# Mutating a nanobody against the helical face of FecR

The nanobody covered a helical surface of FecR, an anti-FecI sigma factor from Sphingopyxis, where exposed hydrophobic side chains lay among charged ones. All structures and binding outcomes here were predictions, with no experimental measurements behind them.

Target sequence: MSSNGSGSKRLRIARRAIRRMEPFDRAVFLAIRFENAGYEDLAERHGMGIEEIEKAFARAVHILITTPPPPWWQIWRY

Starting nanobody: QVQLVESGGGLVQSGDSLRLSCTASGRSISNNLGGWYRQAPGKRRELVADITSRGVILYADSVKGRFTISRDNTKDTVYLQMNSLKPEDTAVYYCNAFDVEEFEDYWGKGTQVTVSS

Structure prediction before any mutation:
Amino acid sequence: MSSNGSGSKRLRIARRAIRRMEPFDRAVFLAIRFENAGYEDLAERHGMGIEEIEKAFARAVHILITTPPPPWWQIWRY
Amino acid sequence: QVQLVESGGGLVQSGDSLRLSCTASGRSISNNLGGWYRQAPGKRRELVADITSRGVILYADSVKGRFTISRDNTKDTVYLQMNSLKPEDTAVYYCNAFDVEEFEDYWGKGTQVTVSS
Repeated sequence: MSSNGSGSKRLRIARRAIRRMEPFDRAVFLAIRFENAGYEDLAERHGMGIEEIEKAFARAVHILITTPPPPWWQIWRY
Repeated sequence: QVQLVESGGGLVQSGDSLRLSCTASGRSISNNLGGWYRQAPGKRRELVADITSRGVILYADSVKGRFTISRDNTKDTVYLQMNSLKPEDTAVYYCNAFDVEEFEDYWGKGTQVTVSS
């Protein structure tokens, strides 16, 4: 099933999870996912150690993979 | 594509230790975020521990000081050493790997850990 324009179906399902992320963790997650940002670049951008960026990404991934999908009548299908 | 197989679960007494292993087959998980999750009956699946490809570790508060996550990338294996087990640790333990490049998560089928008082 093809996606419409902006990304994979996984991104559309992940929208609920993204809203649940803390703002910093979300910023790190989105930069890695959509800007192909590296940990070193993000560490420099945010004035932090690389380990803090890695932890933020891990926290975001935890939310991503444990957020229940929305009910089927709310999912956009392609 | 990636299959994760957990082992090492079982029935033990309070205060005992267990070591869980999760081995990947198909593709390497050496660049993946690795993790252990657990689910008790009637509860949501919860994080136990994460370990990044570089070895940066996060633990759930409930297991800090008692559990240790580690990885051996030459064997495509993630471990969870569980010490000082409590009945509250009783759950099915699931291995997870998250592939940053494909943006996909993979789960094992789980291994039961039961801690009697």

Numbering runs sequentially along each chain, without an antibody scheme. At the start, the nanobody's CDR2 loop sat by target Glu54 and Lys55, and CDR1 touched target Ala58 and Val61. Framework residues met target His62, Ile65 and Thr66, while CDR3 reached from that helix across to target Arg10, Phe29 and Arg33.

Every mutation was in the nanobody. Each design was built on and compared with the best so far, called the reference.

## F103N

Phe103 in CDR3 rested against target Phe29, Arg33 and Leu64. With asparagine there, predicted binding was much weaker. No reliable pose emerged, possibly because a small polar amide could not cover this largely greasy patch.

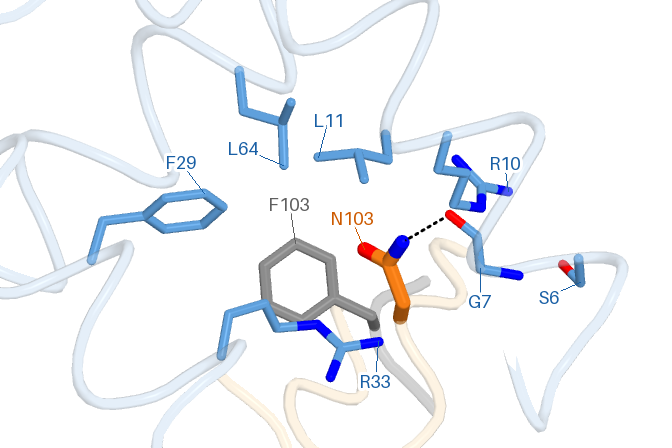
F103N near target Phe29, Arg33 and Leu64, with the old side chain gray, the new one orange and target residues blue. Throughout, dashed lines are the polar contacts of just the one model drawn; the text goes by what most predictions agree on, which may be fewer bonds.

## R54K+V56H+F103S

In CDR2, Arg54 formed a salt bridge with target Glu54, and Val56 touched target Glu51, Glu54 and Lys55. Mutating both along with Phe103 weakened predicted binding greatly. The complex could not be placed with confidence. Another polar residue at 103 was a plausible cause, though the CDR2 mutations may have contributed.

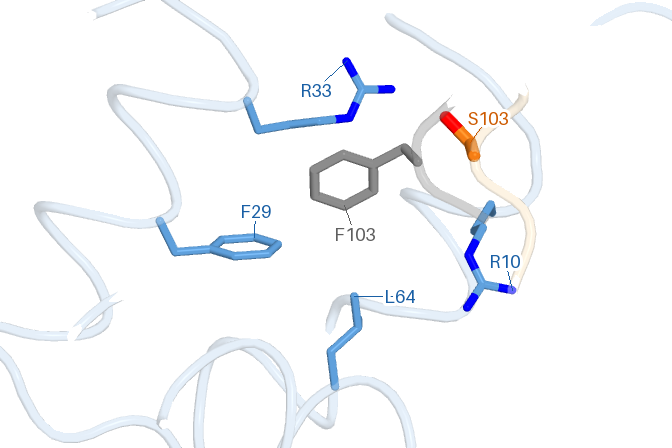
F103S laid onto the earlier pose, beside target Arg10, Phe29, Arg33 and Leu64.

## F103P

Proline replaced the same CDR3 ring beside target Phe29, Arg33 and Leu64. Predicted binding fell far below the reference, and the pose was uncertain. Proline restricts the backbone and, like asparagine and serine, probably lacked the hydrophobic reach this patch needed.

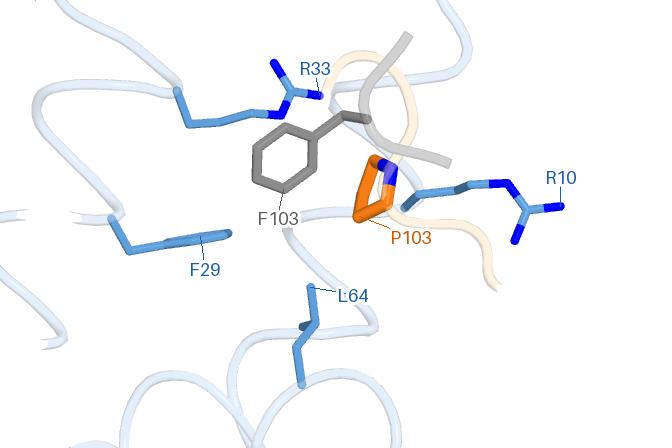
F103P with target Arg10, Phe29, Arg33 and Leu64.

## D105S

Asp105 in CDR3 paired with target Arg10 and leaned on target Ile65. Serine gave stronger predicted binding, and this design became the reference.

Ser105 only grazed Ile65, but binder Asn96 now packed there, and binder Phe103 reached target Phe57. Removing a carboxylate from beside a hydrophobic side chain may have been worth more than the salt bridge.

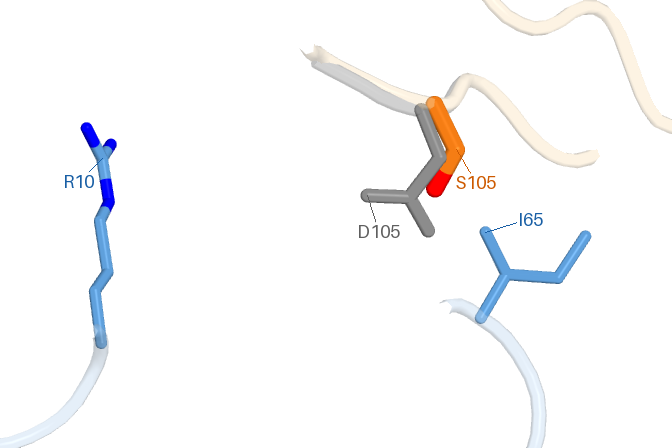
D105S with target Arg10 and Ile65.

## L58F+F98I

Leu58 in CDR2 touched target Lys55, while Phe98 in CDR3 covered target Phe57, Val61, Leu64 and Ile65. The double mutant was predicted to bind much more weakly. It had no dependable pose. Both positions stayed hydrophobic, which suggested that shape mattered at one or both.

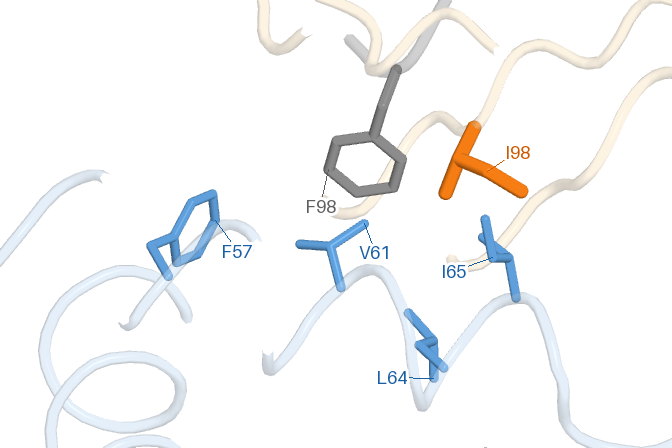
F98I among target Phe57, Val61, Leu64 and Ile65.

## L58H

Here Leu58, next to target Lys55, changed alone. Histidine made predicted binding far weaker. It held no steady contact, and binder Phe98 and Phe103 both left target Phe57, although Phe103 gained target Arg10. A flat, more polar ring at 58 may have disturbed how the whole nanobody sat.

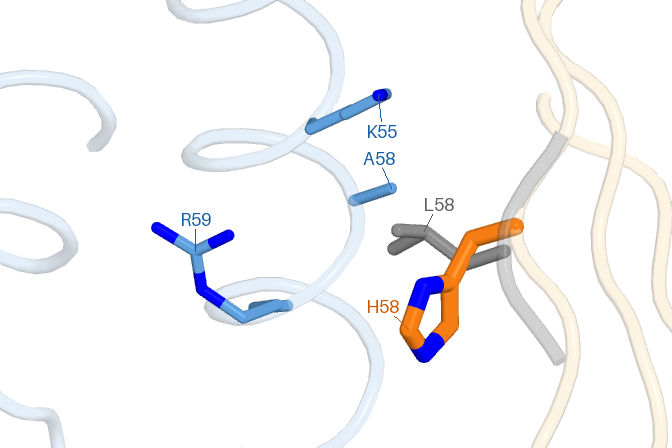
L58H beside target Lys55, Ala58 and Arg59.

## D50I

Asp50 in CDR2 made only glancing contact with target Ala58 and His62. Predicted binding strengthened with isoleucine, which joined D105S in the reference.

Ile50 packed against target Ala58, and binder Leu58 gained target Arg59, though binder Phe98 lost target Phe57. An alanine methyl offers a charge nothing to pair with, so a nonpolar neighbour probably suited it better.

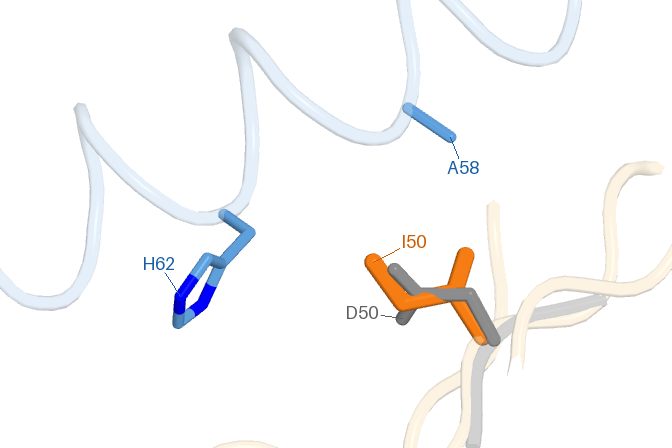
D50I facing target Ala58 and His62.

## F98V+S105A

Binder Phe98 lay across target Val61, Leu64 and Ile65, the last of which binder Ser105 brushed. Shrinking both left predicted binding much weaker.

Val98 kept target Val61 and Ile65 but missed Leu64. Ala105 met target Ile65 and the CDR3 backbone gained hydrogen bonds to target Arg33, while binder Phe103 lost target Phe57. Reduced coverage at 98 was the likelier cause, but it was not isolated.

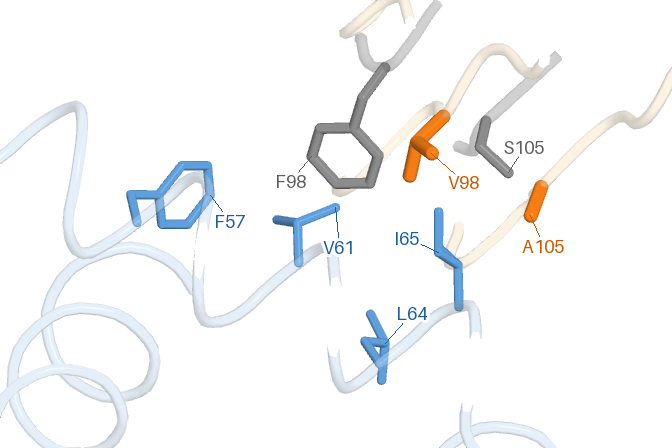
F98V+S105A with target Phe57, Val61, Leu64 and Ile65.

## L33S+L58S+S105L

Leu33 in CDR1 contacted target Phe57, Ala58 and Val61. Binder Leu58 met target Ala58 and Arg59, and binder Ser105 skimmed target Ile65. The three mutations together sharply weakened predicted binding.

The pose shifted, both new serines made little contact, and binder Thr52 and Arg54 lost their bonds to target Glu54. Leu105 did settle on target Ile65, apparently too little to offset two missing leucines.

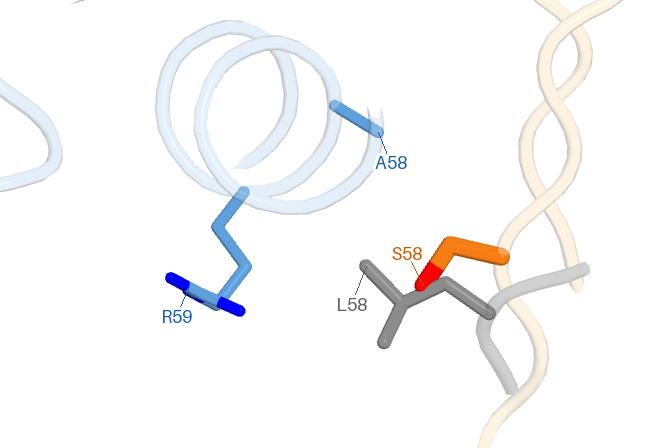
L58S next to target Ala58 and Arg59.

## L33F+F103L

Binder Leu33 sat on target Phe57, Ala58 and Val61, and binder Phe103 on target Phe29, Arg33 and Phe57. Exchanging the two residue types produced stronger predicted binding, and both mutations were carried forward.

Phe33 kept the same partners, and Leu103 lay against target Arg10 and Phe29. The backbones of binder Val100 and Glu101 hydrogen-bonded to target Arg33, while binder Ile50 lost target Ala58 and binder Thr52 lost its bond to target Glu54. The ring may have filled more space at 33 while leucine kept 103 hydrophobic, but neither could be credited alone.

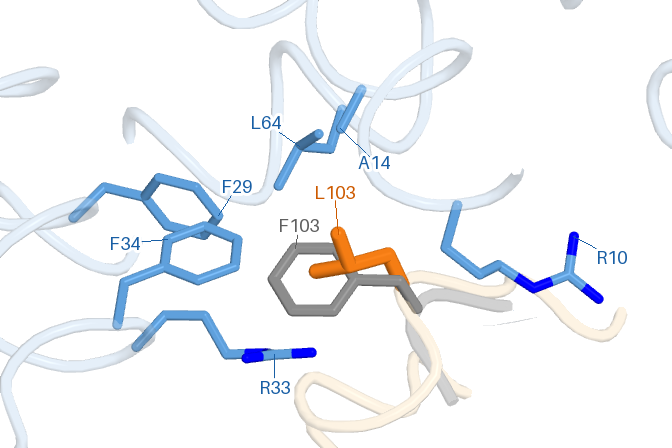
F103L, with the old binder laid onto the new pose, near target Arg10, Phe29 and Arg33.

## R54K+L58Y+F98W

Binder Arg54 touched target Tyr39 and paired with target Glu54. Binder Leu58 met target Ala58 and Arg59, and binder Phe98 covered target Val61, Leu64 and Ile65. Predicted binding was far weaker after these mutations. No trustworthy pose remained to explain why, though the larger rings may have crowded the helix.

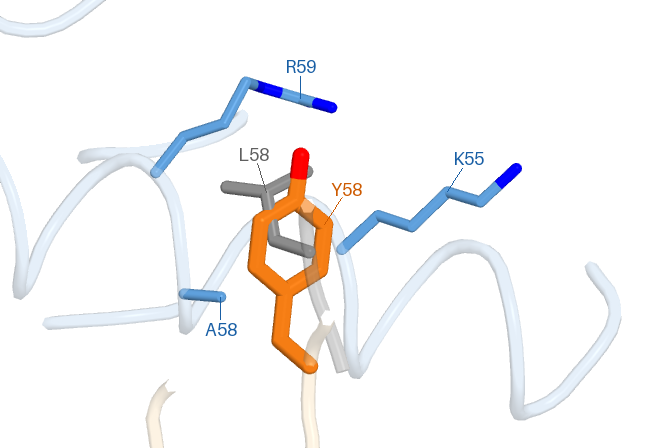
L58Y by target Lys55, Ala58 and Arg59.

## L58A+N96S

This design shortened binder Leu58, on target Ala58 and Arg59, and CDR3 Asn96, on target Ile65. The result was much weaker predicted binding.

In a shifted pose, the new alanine touched target Glu54 and Ala58, Ser96 hardly reached target Ile65, and framework Leu47 lost target His62. This again fitted a role for Leu58 in seating the nanobody, although N96S could have shared the blame.

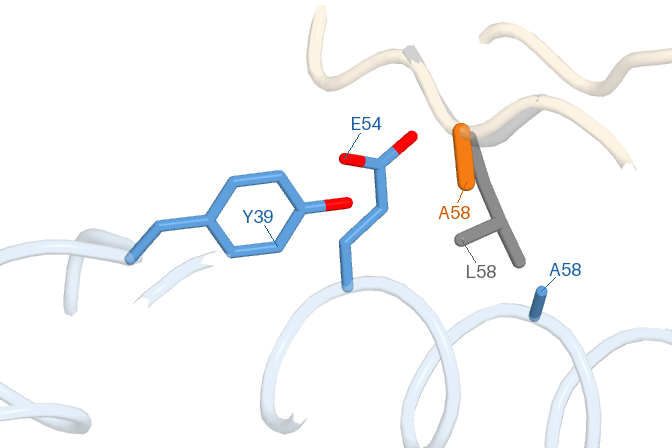
L58A, with the old binder laid onto the new pose, near target Tyr39, Glu54 and Ala58.

## N32M+T52S+V56T

Asn32 in CDR1 had no stable target contact. In CDR2, Thr52 grazed target Glu54 and Ala58, and Val56 rested on target Glu54 and Lys55. Predicted binding came out stronger, so all three mutations entered the reference.

Thr56 kept valine's packing and added a hydrogen bond to target Glu54, and binder Ile50 regained target Ala58. Met32 and Ser52 made no lasting contact. Threonine's hydroxyl on a valine-like shape was the most visible explanation, but it was never tested alone.

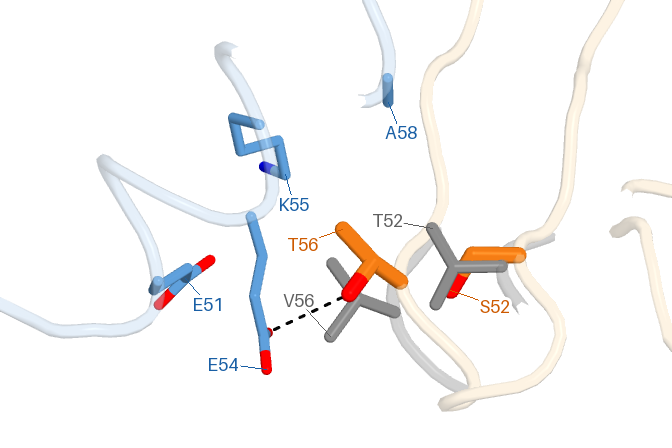
V56T+T52S with target Glu51, Glu54, Lys55 and Ala58.

## F33S

Binder Phe33 spanned target Phe57, Ala58 and Val61. Serine in its place weakened predicted binding.

Ser33 scarcely reached target Val61, and binder Ile50 and Leu103 also lost packing. A new salt bridge from binder Glu104 to target Arg10 did not compensate. Hydrophobic bulk at 33 seemed to support contacts in the other loops too.

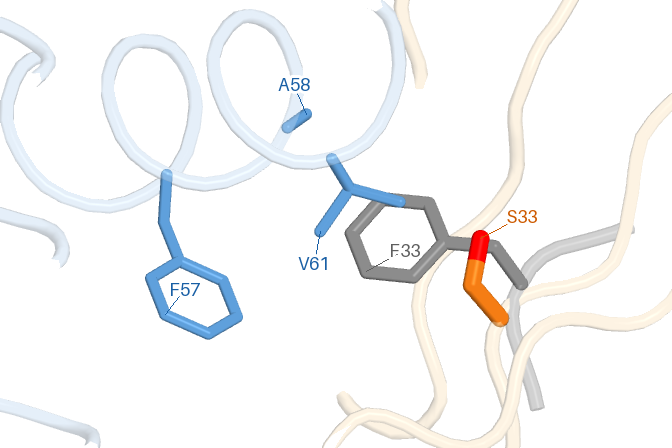
F33S over target Phe57, Ala58 and Val61.

## F33V+R54M

Phe33 on that same patch was mutated together with binder Arg54, the partner of target Tyr39 and Glu54. Predicted binding dropped steeply.

Val33 touched only target Val61, and Met54 found no steady partner. Valine was probably too short to span the patch, and uncharged methionine could not replace the salt bridge.

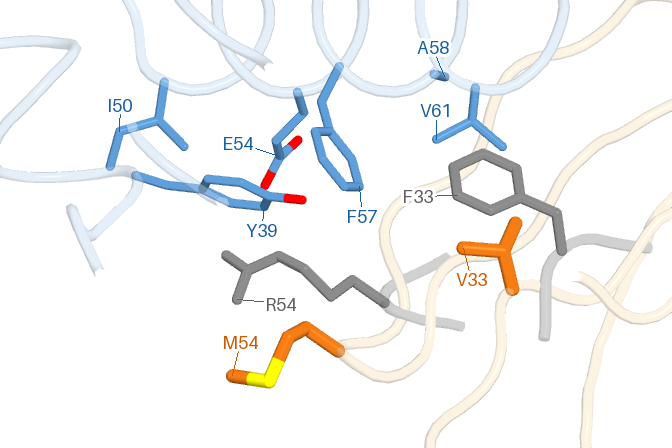
F33V+R54M with target Tyr39, Glu54, Phe57, Ala58 and Val61.

## R54W+N96Y+E101W

Binder Arg54 engaged target Tyr39 and Glu54, binder Asn96 touched target Ile65, and the backbone of CDR3 Glu101 bonded to target Arg33. With aromatics at all three, predicted binding was much weaker.

Trp54, Tyr96 and Trp101 packed against target Tyr39, Ile65 and Arg33 respectively, and the backbone bond survived. However, the salt bridge to target Glu54 was gone and binder Leu103 left target Phe29, losses that may have outweighed the added surface.

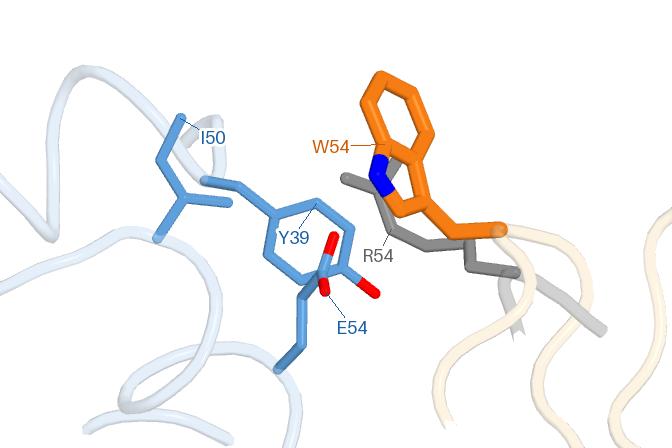
R54W near target Tyr39, Ile50 and Glu54.

## I57T

Ile57 in CDR2 lightly touched target Lys55. Threonine left predicted binding about the same and was not kept. Thr57 hydrogen-bonded to Lys55 through backbone, which perhaps only replaced a bond to water.

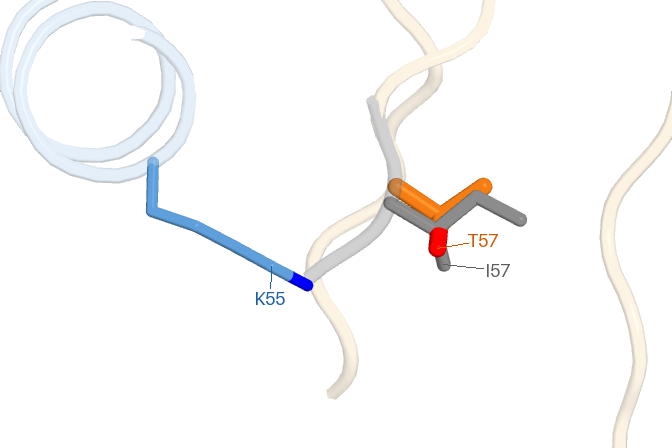
I57T beside target Lys55.

## I57E

Glutamate then replaced the same isoleucine near target Lys55. Predicted binding was essentially unchanged, and the reference stood. Glu57 merely brushed the lysine without forming a salt bridge, suggesting that this side chain faced mostly solvent.

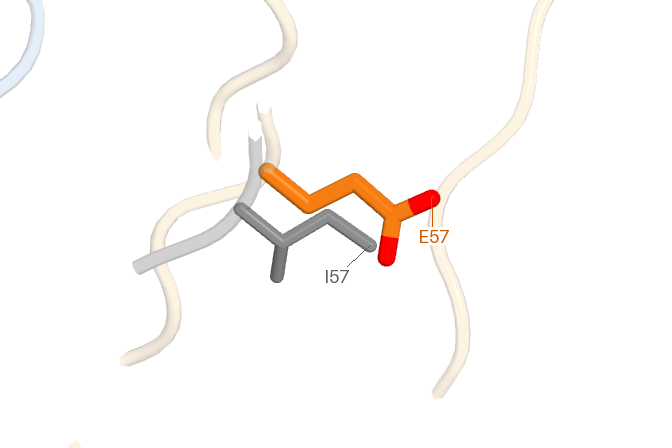
I57E, with no target residue close enough to be drawn.

## The final design: N32M+L33F+D50I+T52S+V56T+F103L+D105S

The best design was the reference established by N32M+T52S+V56T. Its modelled interface was confident, and its predicted binding was much stronger than that of the starting nanobody.

Final nanobody: QVQLVESGGGLVQSGDSLRLSCTASGRSISNMFGGWYRQAPGKRRELVAIISSRGTILYADSVKGRFTISRDNTKDTVYLQMNSLKPEDTAVYYCNAFDVEELESYWGKGTQVTVSS

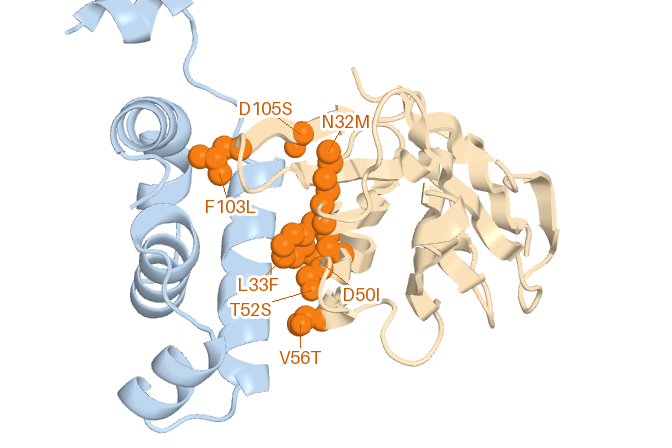
The final complex, with the target pale blue, the binder pale orange and side chains that differ from the start as orange spheres.

## What this surface wanted

The predictions favored well-fitted hydrophobic cover along the target helix from Phe57 to Ile65, supplied by binder Phe33, Ile50, Leu58 and Phe98. Framework Tyr37, Leu47 and Trp107 extended that cover around target His62 and Ile65 but were never varied. Binder position 103 did best with a sizeable hydrophobic residue, leucine or phenylalanine, against target Phe29.

Polar contacts flanked this core. On one side, binder Arg54 and Thr56 held target Glu54. On the other, the CDR3 backbone bonded to target Arg33, and binder Glu102 paired with target Arg10. Binder position 57 tolerated both substitutions tried.

The predictions argued against aspartate at binder positions 50 and 105, small or polar residues at 33 and 103, and proline at 103. Every design that replaced binder Arg54, Leu58 or Phe98 had much weaker predicted binding, although only Leu58 was mutated alone. The safest reading was to keep all three, since neither extra bulk nor new polar contacts elsewhere made up for replacing them.